Tuning an antibody Fv against Ferredoxin I

This site on Ferredoxin I posed a problem of mixed chemistry. Aromatic and aliphatic side chains, which tend to favor burial, lay among charged and polar groups, which are costly to take out of water unless they find a partner. An antibody had to accommodate both with the same few loops. All structures and binding outcomes here came from computation, and none was measured.

The target sequence: MTSLFETEHAQLACRLTEKLGGVYLPENINVTVSAYFARVEISQYGEKVWIHIGNSTGNLGVRAAYKPRGIDEYQVLTRRRDQIEAAIDQLIEERKKA

The starting Fv: VH: DVKLQESGGGSVKLGGSLKLSCVVSGFSISENWMSWVRQTPEKRLELVAVIYFVGGETYYPDNVKGRFTISRDNAENTLYLQMSSLKSEDTALYYCARLDDSVRAFDYWGQGTSVTVSS VL: DIQLTQSPASLAVSLGQRATISCRASQSLSLNGYNVLHWYQHKPGQPPKLLIKYASTLESGVPARFSGSGSGTDFTLNIHPVEEEDTATYYCQHSRDFPLTFGGGTKLEIK

Structure prediction before any mutation:
């Protein structure tokens, strides 16, 4: 049986991947699963999206981040799991204006 | 080819300060979690600091918290450890190491730089 | 903090024989279906080298004569057959939560 941890994280990762596929090429959206998280990462247009879907085990504070083209640091979008989707929705809206 | 090269070690008196550097080639520290791990004279290995590539967050175990500061210069691909209020138990060989964030194991290490704290 | 106790502290093994090194954790290292225990080889004059992750998964380039097993609190590193180049100190390390800690090490010598 897949653990509840894996099922909940996989469902959110899938949902986020579908949303992001509307503005990024699906082949550039990578999902990784580990003991600690499911991760959604995008590298396209010289920019990067980084999403960490996990519980608080391991003391990770950042849940979603964005690295604009030409900037060598990630900008934190949210540190709260319950705000990941809203933060990504905001990012997608900004991407559509570009 | 991956290479991590530490420098800046030496002898320092109790209560003193020292700054270590680690120049990295073969991967970008801006995309990786980096750490300092030390080996004591008793051959124990101890994590002393981690810097996360996202958000600039850091981790320190209690025994160095407030005395050590990990930092980085992404443009120079260089990691730093600022040590202050040094104690005799800080005497060690200090390694720069990459922490694989999905496994949370140290997959690349430098050769180490020696720090001796004396009275 | 999670304590890792390695045994024995040292051992000497003849070429071609089996070396068995134990690591015991003060708490279970089971996390979301993974055993978050890793093994390193540290040869004199060289940096430590990651050998095994998640108790049993060999890193790329690590010879098949190395193997890891165990779960929960009890873990074993096996080397069979032992070769001259295996002279080193071996460490276990957990990543259940912070601080990440190491075992005290096991020194392997080849007779």
């Amino acid at each position: 049986m897949t653990s509840l941890f894996e099922t909940e994280h996989a469902q959110l990762a899938c949902r986020l991947t579908e949303k992001l596929g509307g503005v990024y090429l699906p082949e550039n959206i990578n999902v990784t699963v580990s003991a600690y998280f499911a991760r959604v990462e995008i590298s396209q247009y010289g920019e990067k999206v980084w999403i960490h879907i996990g519980n608080s085990t391991g003391n990770l504070g950042v849940r979603a981040a964005y690295k604009p083209r030409g900037i060598d640091e990630y900008q934190v979008l949210t540190r709260r799991r319950d705000q990941i989707e809203a933060a990504i929705d905001q990012l997608i809206e900004e991407r559509k204006k570009a | 080819d991956v290479k991590l090269q530490e420098s800046g070690g030496g002898s320092v008196k109790l209560g003193g300060s020292l700054k270590l550097s680690c120049v990295v080639s073969g991967f970008s520290i801006s995309e990786n979690w980096m750490s300092w791990v030390r080996q004591t004279p008793e051959k124990r290995l101890e994590l002393v600091a981690v810097i996360y590539f996202v958000g600039g967050e850091t981790y320190y175990p209690d025994n160095v918290k407030g005395r050590f500061t990990i930092s980085r210069d992404n443009a120079e691909n260089t990691l730093y450890l600022q040590m202050s209020s040094l104690k005799s138990e800080d005497t060690a060989l200090y390694y720069c190491a990459r922490l694989d964030d999905s496994v949370r194991a140290f997959d690349y290490w430098g050769q180490g730089t020696s720090v001796t704290v004396s009275s | 903090d999670i304590q890792l106790t390695q045994s024995p502290a040292s051992l000497a093994v003849s070429l071609g024989q089996r070396a068995t090194i134990s690591c015991r954790a003060s708490q279970s290292l089971s996390l979301n279906g993974y055993n978050v225990l890793h093994w390193y080889q540290h040869k004199p004059g060289q940096p430590p080298k990651l050998l095994i992750k998640y108790a049993s998964t060999l890193e790329s380039g690590v010879p098949a004569r190395f193997s890891g097993s165990g779960s929960g609190t009890d873990f074993t590193l096996n080397i069979h057959p032992v070769e001259e180049e295996d002279t080193a100190t071996y460490y276990c390390q957990h990543s259940r939560d912070f601080p990440l800690t190491f075992g005290g090490g096991t020194k392997l010598e080849i007779k």

Residues are numbered sequentially along each chain, without an antibody numbering scheme. Each mutant was built on, and compared with, the best design so far, called the incumbent.

The first mutant changed light-chain Leu31 to Ala in CDR-L1 and light-chain Tyr54 to Phe in CDR-L2. The modelled interface deteriorated sharply. Leu31 had rested against target Ala35 and Tyr36, while Tyr54 had only grazed that loop. No reliable pose emerged, so the new contacts were unknown. Lost hydrophobic cover was a plausible cause, but it could not be separated from the missing hydroxyl.

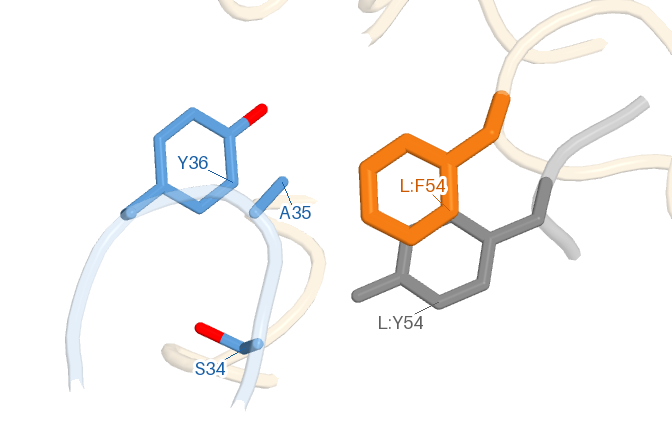
Light-chain Tyr54 to Phe, with the old side chain gray, the new one orange, and target Ser34, Ala35 and Tyr36 blue. Dashes in these pictures mark polar contacts in a single prediction; the discussion ignores those that don't recur across predictions.

With heavy-chain Ser30 to Glu in CDR-H1 and heavy-chain Arg104 to Ile in CDR-H3, the modelled interface deteriorated. Ser30 had hydrogen-bonded to target Asp72, whereas Glu30 sat near target Glu73, probably repelling it. Ile104 still lay against target Tyr36, but the pose shifted, and heavy-chain Glu31 lost its bonds to target Lys67 and Tyr74.

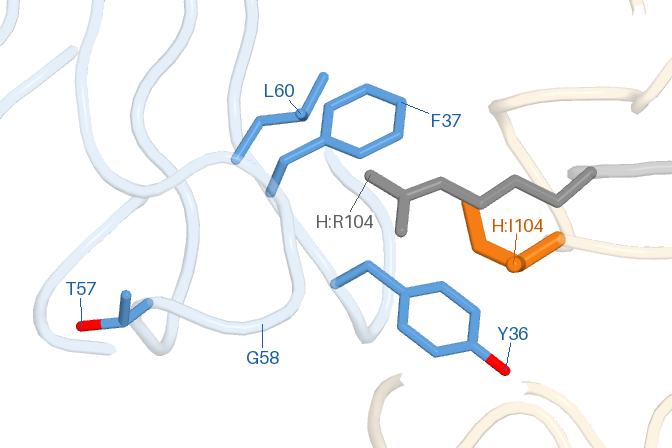
Heavy-chain Arg104 to Ile, with target Tyr36, Phe37, Thr57 and Leu60.

Heavy-chain Asp101 to Met came with light-chain Asn32 to Ile, and the modelled interface deteriorated badly. Asp101, in CDR-H3, had formed a salt bridge with target Arg39. Asn32, in CDR-L1, had touched target Phe5 and hydrogen-bonded to the backbone of target Ala35. Neither hydrophobic replacement could supply those polar bonds, though the mutant could not be placed confidently enough to inspect.

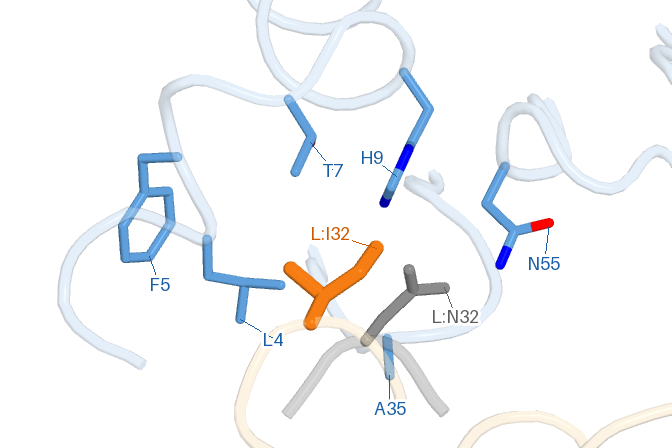
Light-chain Asn32 to Ile, with target Leu4, Phe5, Ala35 and Asn55.

Swapping light-chain Leu31 to Ile and light-chain Ser95 to Asn caused a large deterioration in the modelled interface. Both original residues had engaged target Tyr36, the leucine by packing and the CDR-L3 serine by hydrogen bonds. Altered branching or extra bulk may have crowded that ring, but there was no trustworthy pose to check.

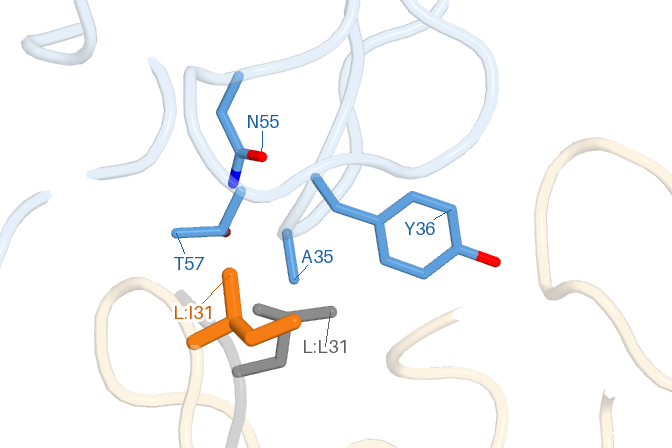
Light-chain Leu31 to Ile, with target Ala35, Tyr36, Asn55 and Thr57.

The next mutant combined heavy-chain Trp33 to Glu with light-chain Asn32 to Ser. The modelled interface improved. Trp33, in CDR-H1, had leaned on target Leu60, whereas Glu33 formed a salt bridge with Arg39 on a target strand. Ser32 kept the hydrogen bond to the backbone of target Ala35 and packed there instead of on target Phe5. Heavy-chain Tyr52 also gained a hydrogen bond to target Asn59. The new charge pair was an attractive explanation, although neither swap was tested alone. Both were carried forward in the new incumbent.

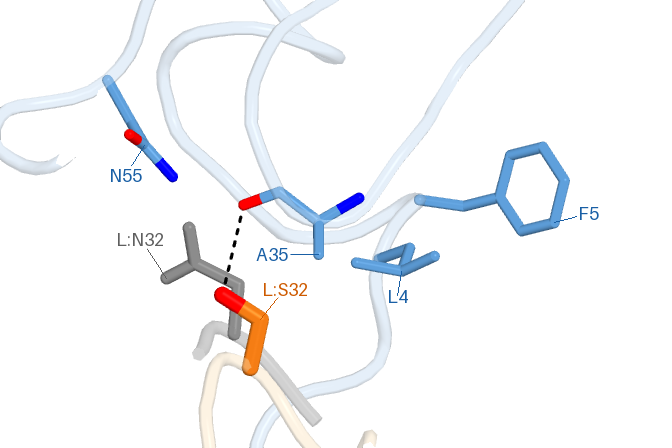
Light-chain Asn32 to Ser, with target Leu4, Phe5, Ala35 and Asn55.

Heavy-chain Ser30 to Glu returned alongside heavy-chain Arg104 to Asn, and the modelled interface deteriorated steeply. Position 30 was peripheral before and after, and Asn104 preserved the packing against target Tyr36. Heavy-chain Glu31, however, lost its packing on target Lys48 and its bonds to target Lys67 and Tyr74. The adjacent acid may have disturbed it, but both Glu30 mutants also lacked Arg104.

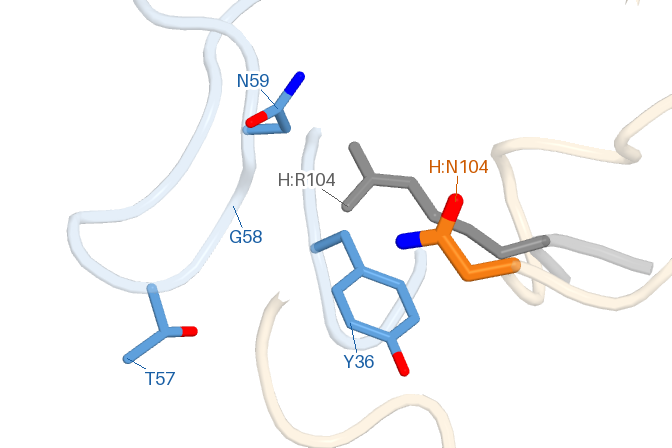
Heavy-chain Arg104 to Asn, with target Tyr36, Thr57, Gly58 and Asn59.

Pairing heavy-chain Arg104 to Leu with light-chain Val36 to Leu made the modelled interface deteriorate greatly. Both leucines packed against target Tyr36, which the CDR-L1 valine had hardly reached. Meanwhile, heavy-chain Glu33 lost its salt bridge to target Arg39. Extra hydrophobic contact at the tyrosine apparently did not make up for polar contacts lost elsewhere.

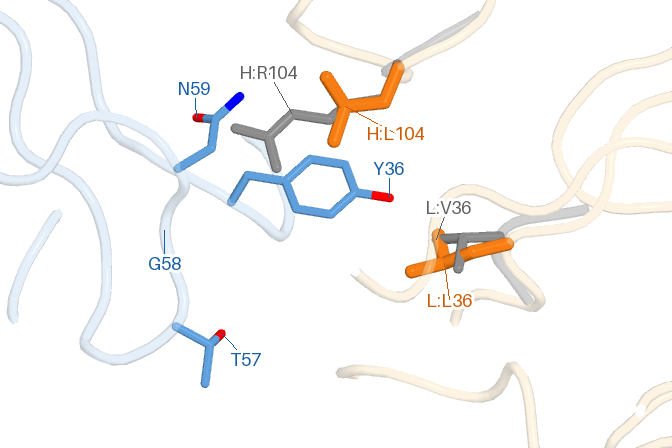
Heavy-chain Arg104 to Leu and light-chain Val36 to Leu, with target Tyr36, Thr57 and Asn59.

In CDR-L1, light-chain Leu31 to Lys was tried with light-chain Tyr34 to Ile. The modelled interface deteriorated severely. Leu31 had spanned target Ala35, Tyr36 and Thr57, but lysine held only the tyrosine. Ile34 scarcely reached Leu4, the target helix residue on which Tyr34 had rested. The bridge from heavy-chain Glu33 to target Arg39 also vanished, suggesting that looser light-chain packing could be felt across the site.

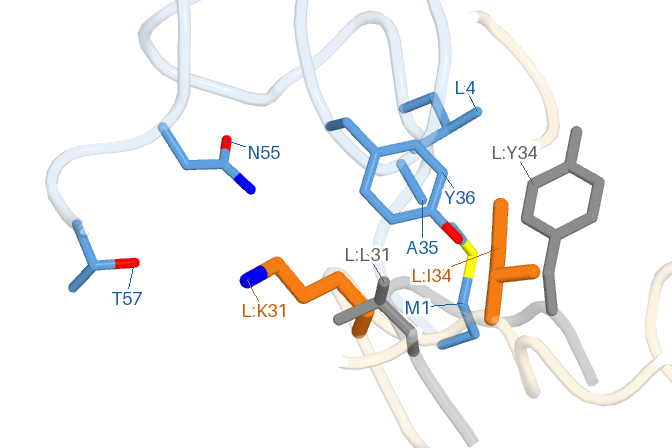
Light-chain Leu31 to Lys and Tyr34 to Ile, with target Leu4, Ala35, Tyr36 and Thr57.

After heavy-chain Val54 to Trp and light-chain Tyr34 to Trp, the modelled interface deteriorated by a wide margin. Val54, in CDR-H2, had fitted against target Trp50 and Tyr74. Its larger replacement kept the first contact but traded the second for target Leu60 and Arg63, while Trp34 stayed on target Leu4. Heavy-chain Tyr52 and Glu57 each lost a contact, so the indole at 54 may have crowded its neighbors.

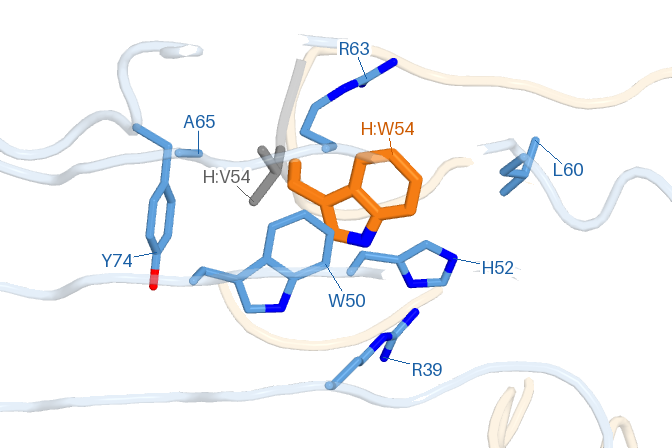
Heavy-chain Val54 to Trp, with target Trp50, Leu60, Arg63 and Tyr74.

Heavy-chain Val103 to Phe was then paired with light-chain Tyr34 to Trp. The modelled interface deteriorated. Phe103, in CDR-H3, made a backbone hydrogen bond to target Tyr36, which valine had only brushed, and Trp34 reached target Ala35 as well as Leu4. These local gains did not explain the result, although heavy-chain Glu31 again lost contacts with target Lys48, Lys67 and Tyr74.

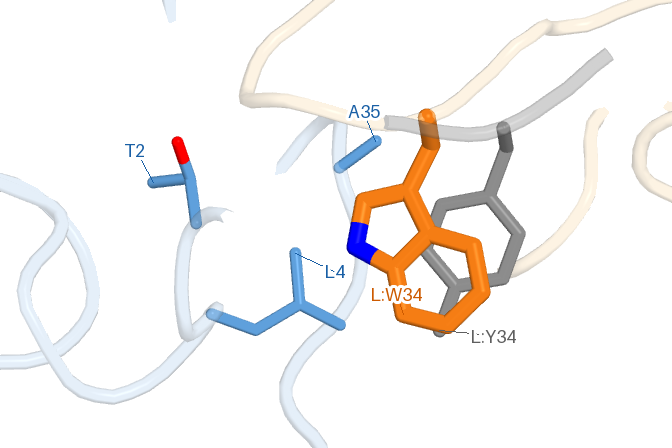
Light-chain Tyr34 to Trp, with target Thr2, Leu4 and Ala35.

In CDR-L3, light-chain Ser95 to Ala came with light-chain Asp97 to Glu, and the modelled interface improved. Ala95 gave up the side-chain hydrogen bond to target Tyr36 but kept the backbone one. Glu97 just reached target Thr57, where aspartate had made no stable contact. The benefit may have been indirect: heavy-chain Arg104 gained packing and a hydrogen bond with target Thr57, and heavy-chain Tyr59 settled against target Asn59. Heavy-chain Glu31 lost its hold on target Tyr74, so that contact appeared dispensable. The two swaps shared the credit, and both entered the incumbent.

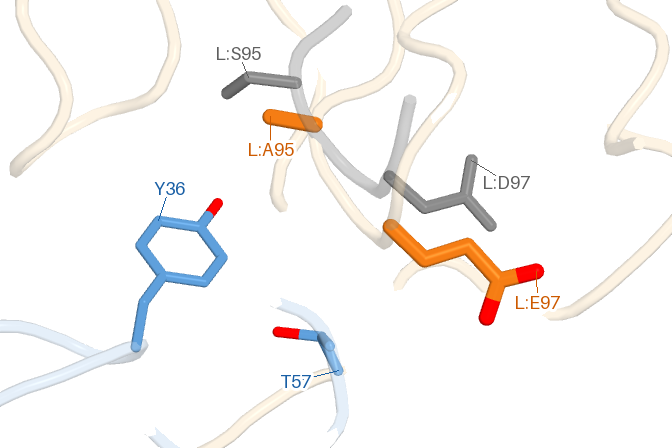
Light-chain Ser95 to Ala and Asp97 to Glu, with target Tyr36 and Thr57.

Changing heavy-chain Glu57 to Gly and light-chain Phe98 to Tyr made the modelled interface deteriorate sharply. Glu57, in CDR-H2, had both packed on target Leu60 and paired with target Arg63, and glycine had no side chain for either job. In CDR-L3, Tyr98 only skimmed target Asn59, against which phenylalanine had packed. Either loss could have mattered.

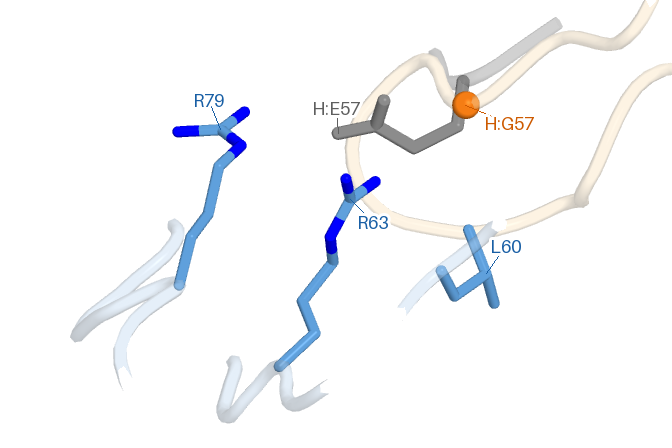
Heavy-chain Glu57 to Gly, with target Leu60, Arg63 and Arg79.

Another mutant took heavy-chain Glu57 to Leu and light-chain Glu97 to Arg. Its modelled interface deteriorated heavily. Leu57 lay against target Leu60 and Arg63 but could not form the salt bridge. Arg97 found no lasting partner, and heavy-chain Arg104 lost its grip on target Thr57. Both swaps removed negative charge, which may have helped to pair one arginine and position the other.

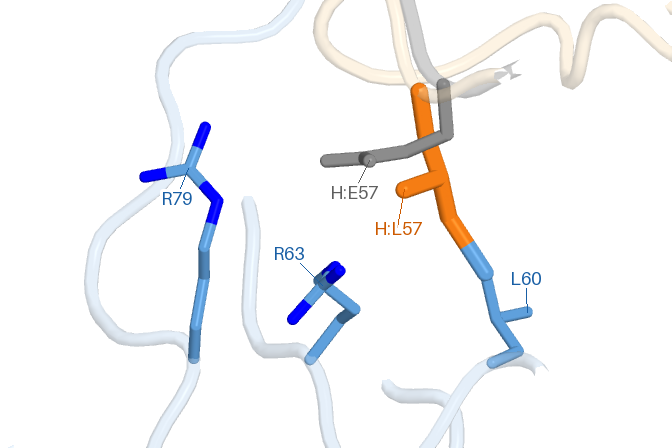
Heavy-chain Glu57 to Leu, with target Leu60, Arg63 and Arg79.

With heavy-chain Tyr52 to Glu and light-chain Tyr34 to Trp, the modelled interface deteriorated greatly. Tyr52, in CDR-H2, had covered target Asn59 and Leu60 and hydrogen-bonded to the former. Glu52 instead paired with target Arg63, while heavy-chain Glu57 lost its own bridge to that residue. The new acid thus seemed to relocate an existing salt bridge at the price of aromatic packing. Trp34 again added contact with target Ala35.

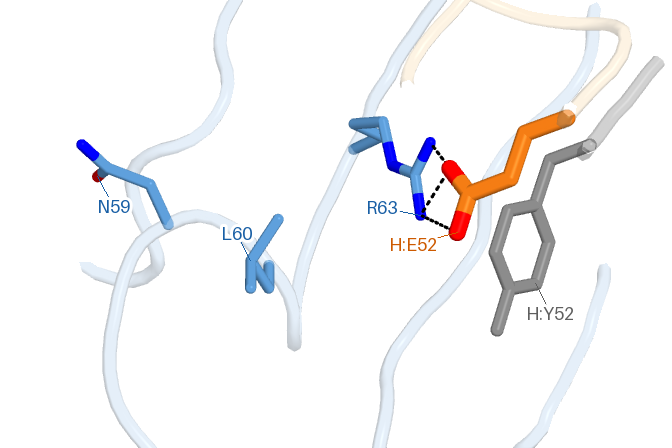
Heavy-chain Tyr52 to Glu, with target Asn59, Leu60 and Arg63.

Light-chain Leu31 to Arg was combined with light-chain Phe98 to Asn, and the modelled interface deteriorated. Arg31 retained the packing on target Tyr36 and Thr57 and added hydrogen bonds to target Asn55 and Thr57. Target Asn59, however, lost the packing of light-chain Phe98 and of heavy-chain Tyr52 and Tyr59. Losing that aromatic surround probably outweighed the new bonds.

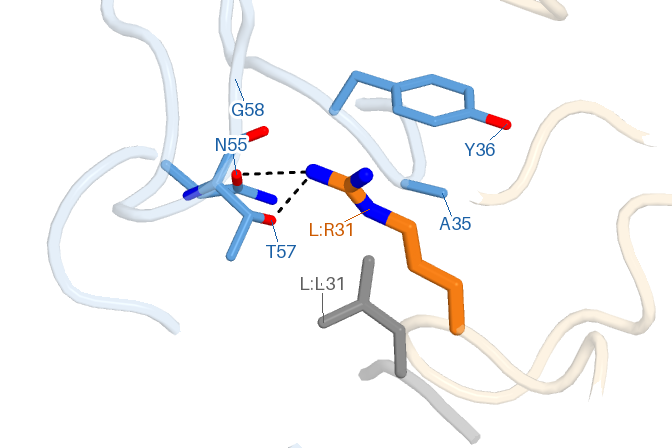
Light-chain Leu31 to Arg, with target Ala35, Tyr36, Asn55 and Thr57.

Next came heavy-chain Glu33 to Asp with light-chain Phe98 to Met. The modelled interface deteriorated badly. Asp33 kept the charge but lost the salt bridge to target Arg39, presumably because it was one methylene shorter. Met98 made only glancing contact with target Asn59, failing, like tyrosine and asparagine, to reproduce the fit of phenylalanine.

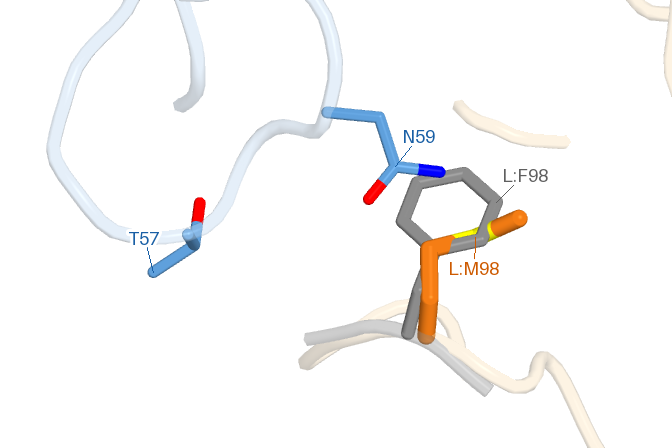
Light-chain Phe98 to Met, with target Thr57 and Asn59.

Heavy-chain Asp101 to Glu together with heavy-chain Ser102 to Gly left the modelled interface essentially unchanged. Glu101 still packed on target Phe37 but no longer bridged to target Arg39, and Gly102 largely gave up serine's contact with that ring. Perhaps heavy-chain Glu33 was partner enough for the arginine. The incumbent was retained.

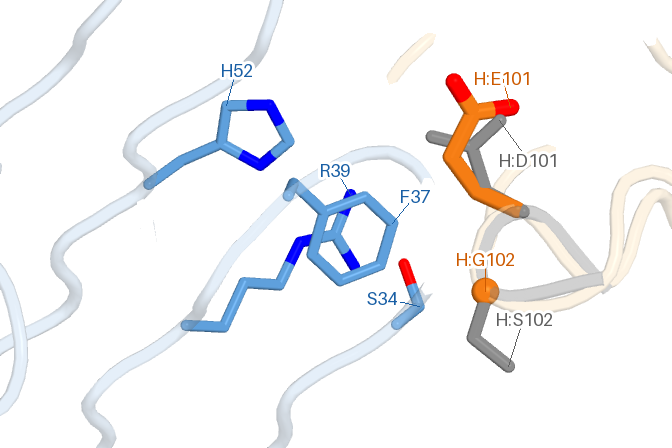
Heavy-chain Asp101 to Glu and Ser102 to Gly, with target Ser34, Phe37, Arg39 and His52.

When light-chain Tyr34 to Ala was joined by light-chain Phe98 to His, the modelled interface deteriorated severely. The original rings had rested on target Leu4 and Asn59, respectively. Removing one and making the other smaller and more polar could have loosened both contacts, but the pose was too uncertain to tell.

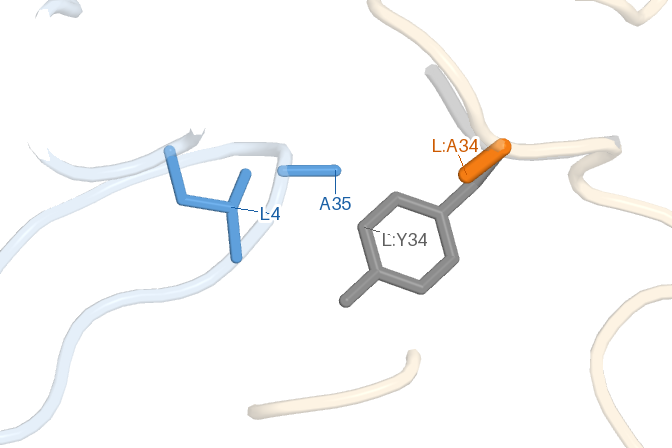
Light-chain Tyr34 to Ala, laid onto the incumbent's pose, with target Leu4 and Ala35.

The best design overall carried heavy-chain Trp33 to Glu and light-chain Asn32 to Ser, Ser95 to Ala and Asp97 to Glu. Its modelled interface was greatly improved over the start, although predicted with only moderate confidence.

Its sequence: VH: DVKLQESGGGSVKLGGSLKLSCVVSGFSISENEMSWVRQTPEKRLELVAVIYFVGGETYYPDNVKGRFTISRDNAENTLYLQMSSLKSEDTALYYCARLDDSVRAFDYWGQGTSVTVSS VL: DIQLTQSPASLAVSLGQRATISCRASQSLSLSGYNVLHWYQHKPGQPPKLLIKYASTLESGVPARFSGSGSGTDFTLNIHPVEEEDTATYYCQHAREFPLTFGGGTKLEIK

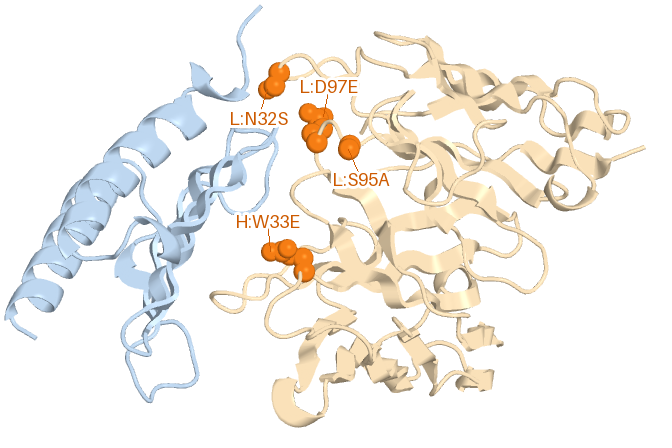
The whole final complex, with the target pale blue, the binder pale orange, and side chains that differ from the start as orange spheres.

The predictions favored a binder that met the target's basic residues with acids of sufficient reach: heavy-chain Glu31 at target Lys48, heavy-chain Glu33 at target Arg39, and heavy-chain Glu57 at target Arg63. They also favored aromatic cover for target Asn59, supplied by heavy-chain Tyr52 and Tyr59 and light-chain Phe98, and hydrophobic contact with target Trp50 from heavy-chain Phe53 and a compact Val54.

Around target Tyr36 and Thr57, the preferred arrangement combined light-chain Leu31 with heavy-chain Arg104, which could both pack and donate hydrogen bonds. Small residues suited light-chain positions 32 and 95, alongside glutamate at light-chain 97 and tyrosine at light-chain 34 facing target Leu4. Heavy-chain positions 101 and 102, beside target Phe37, tolerated a modest change.

The predictions disfavored mutants that shortened heavy-chain Glu33, neutralized heavy-chain Glu57, put an acid near target Asp72 and Glu73, replaced the rings around target Asn59, or added bulk to contacts already made. Because every mutant held two swaps, these preferences were better supported as combinations than as rules for single positions.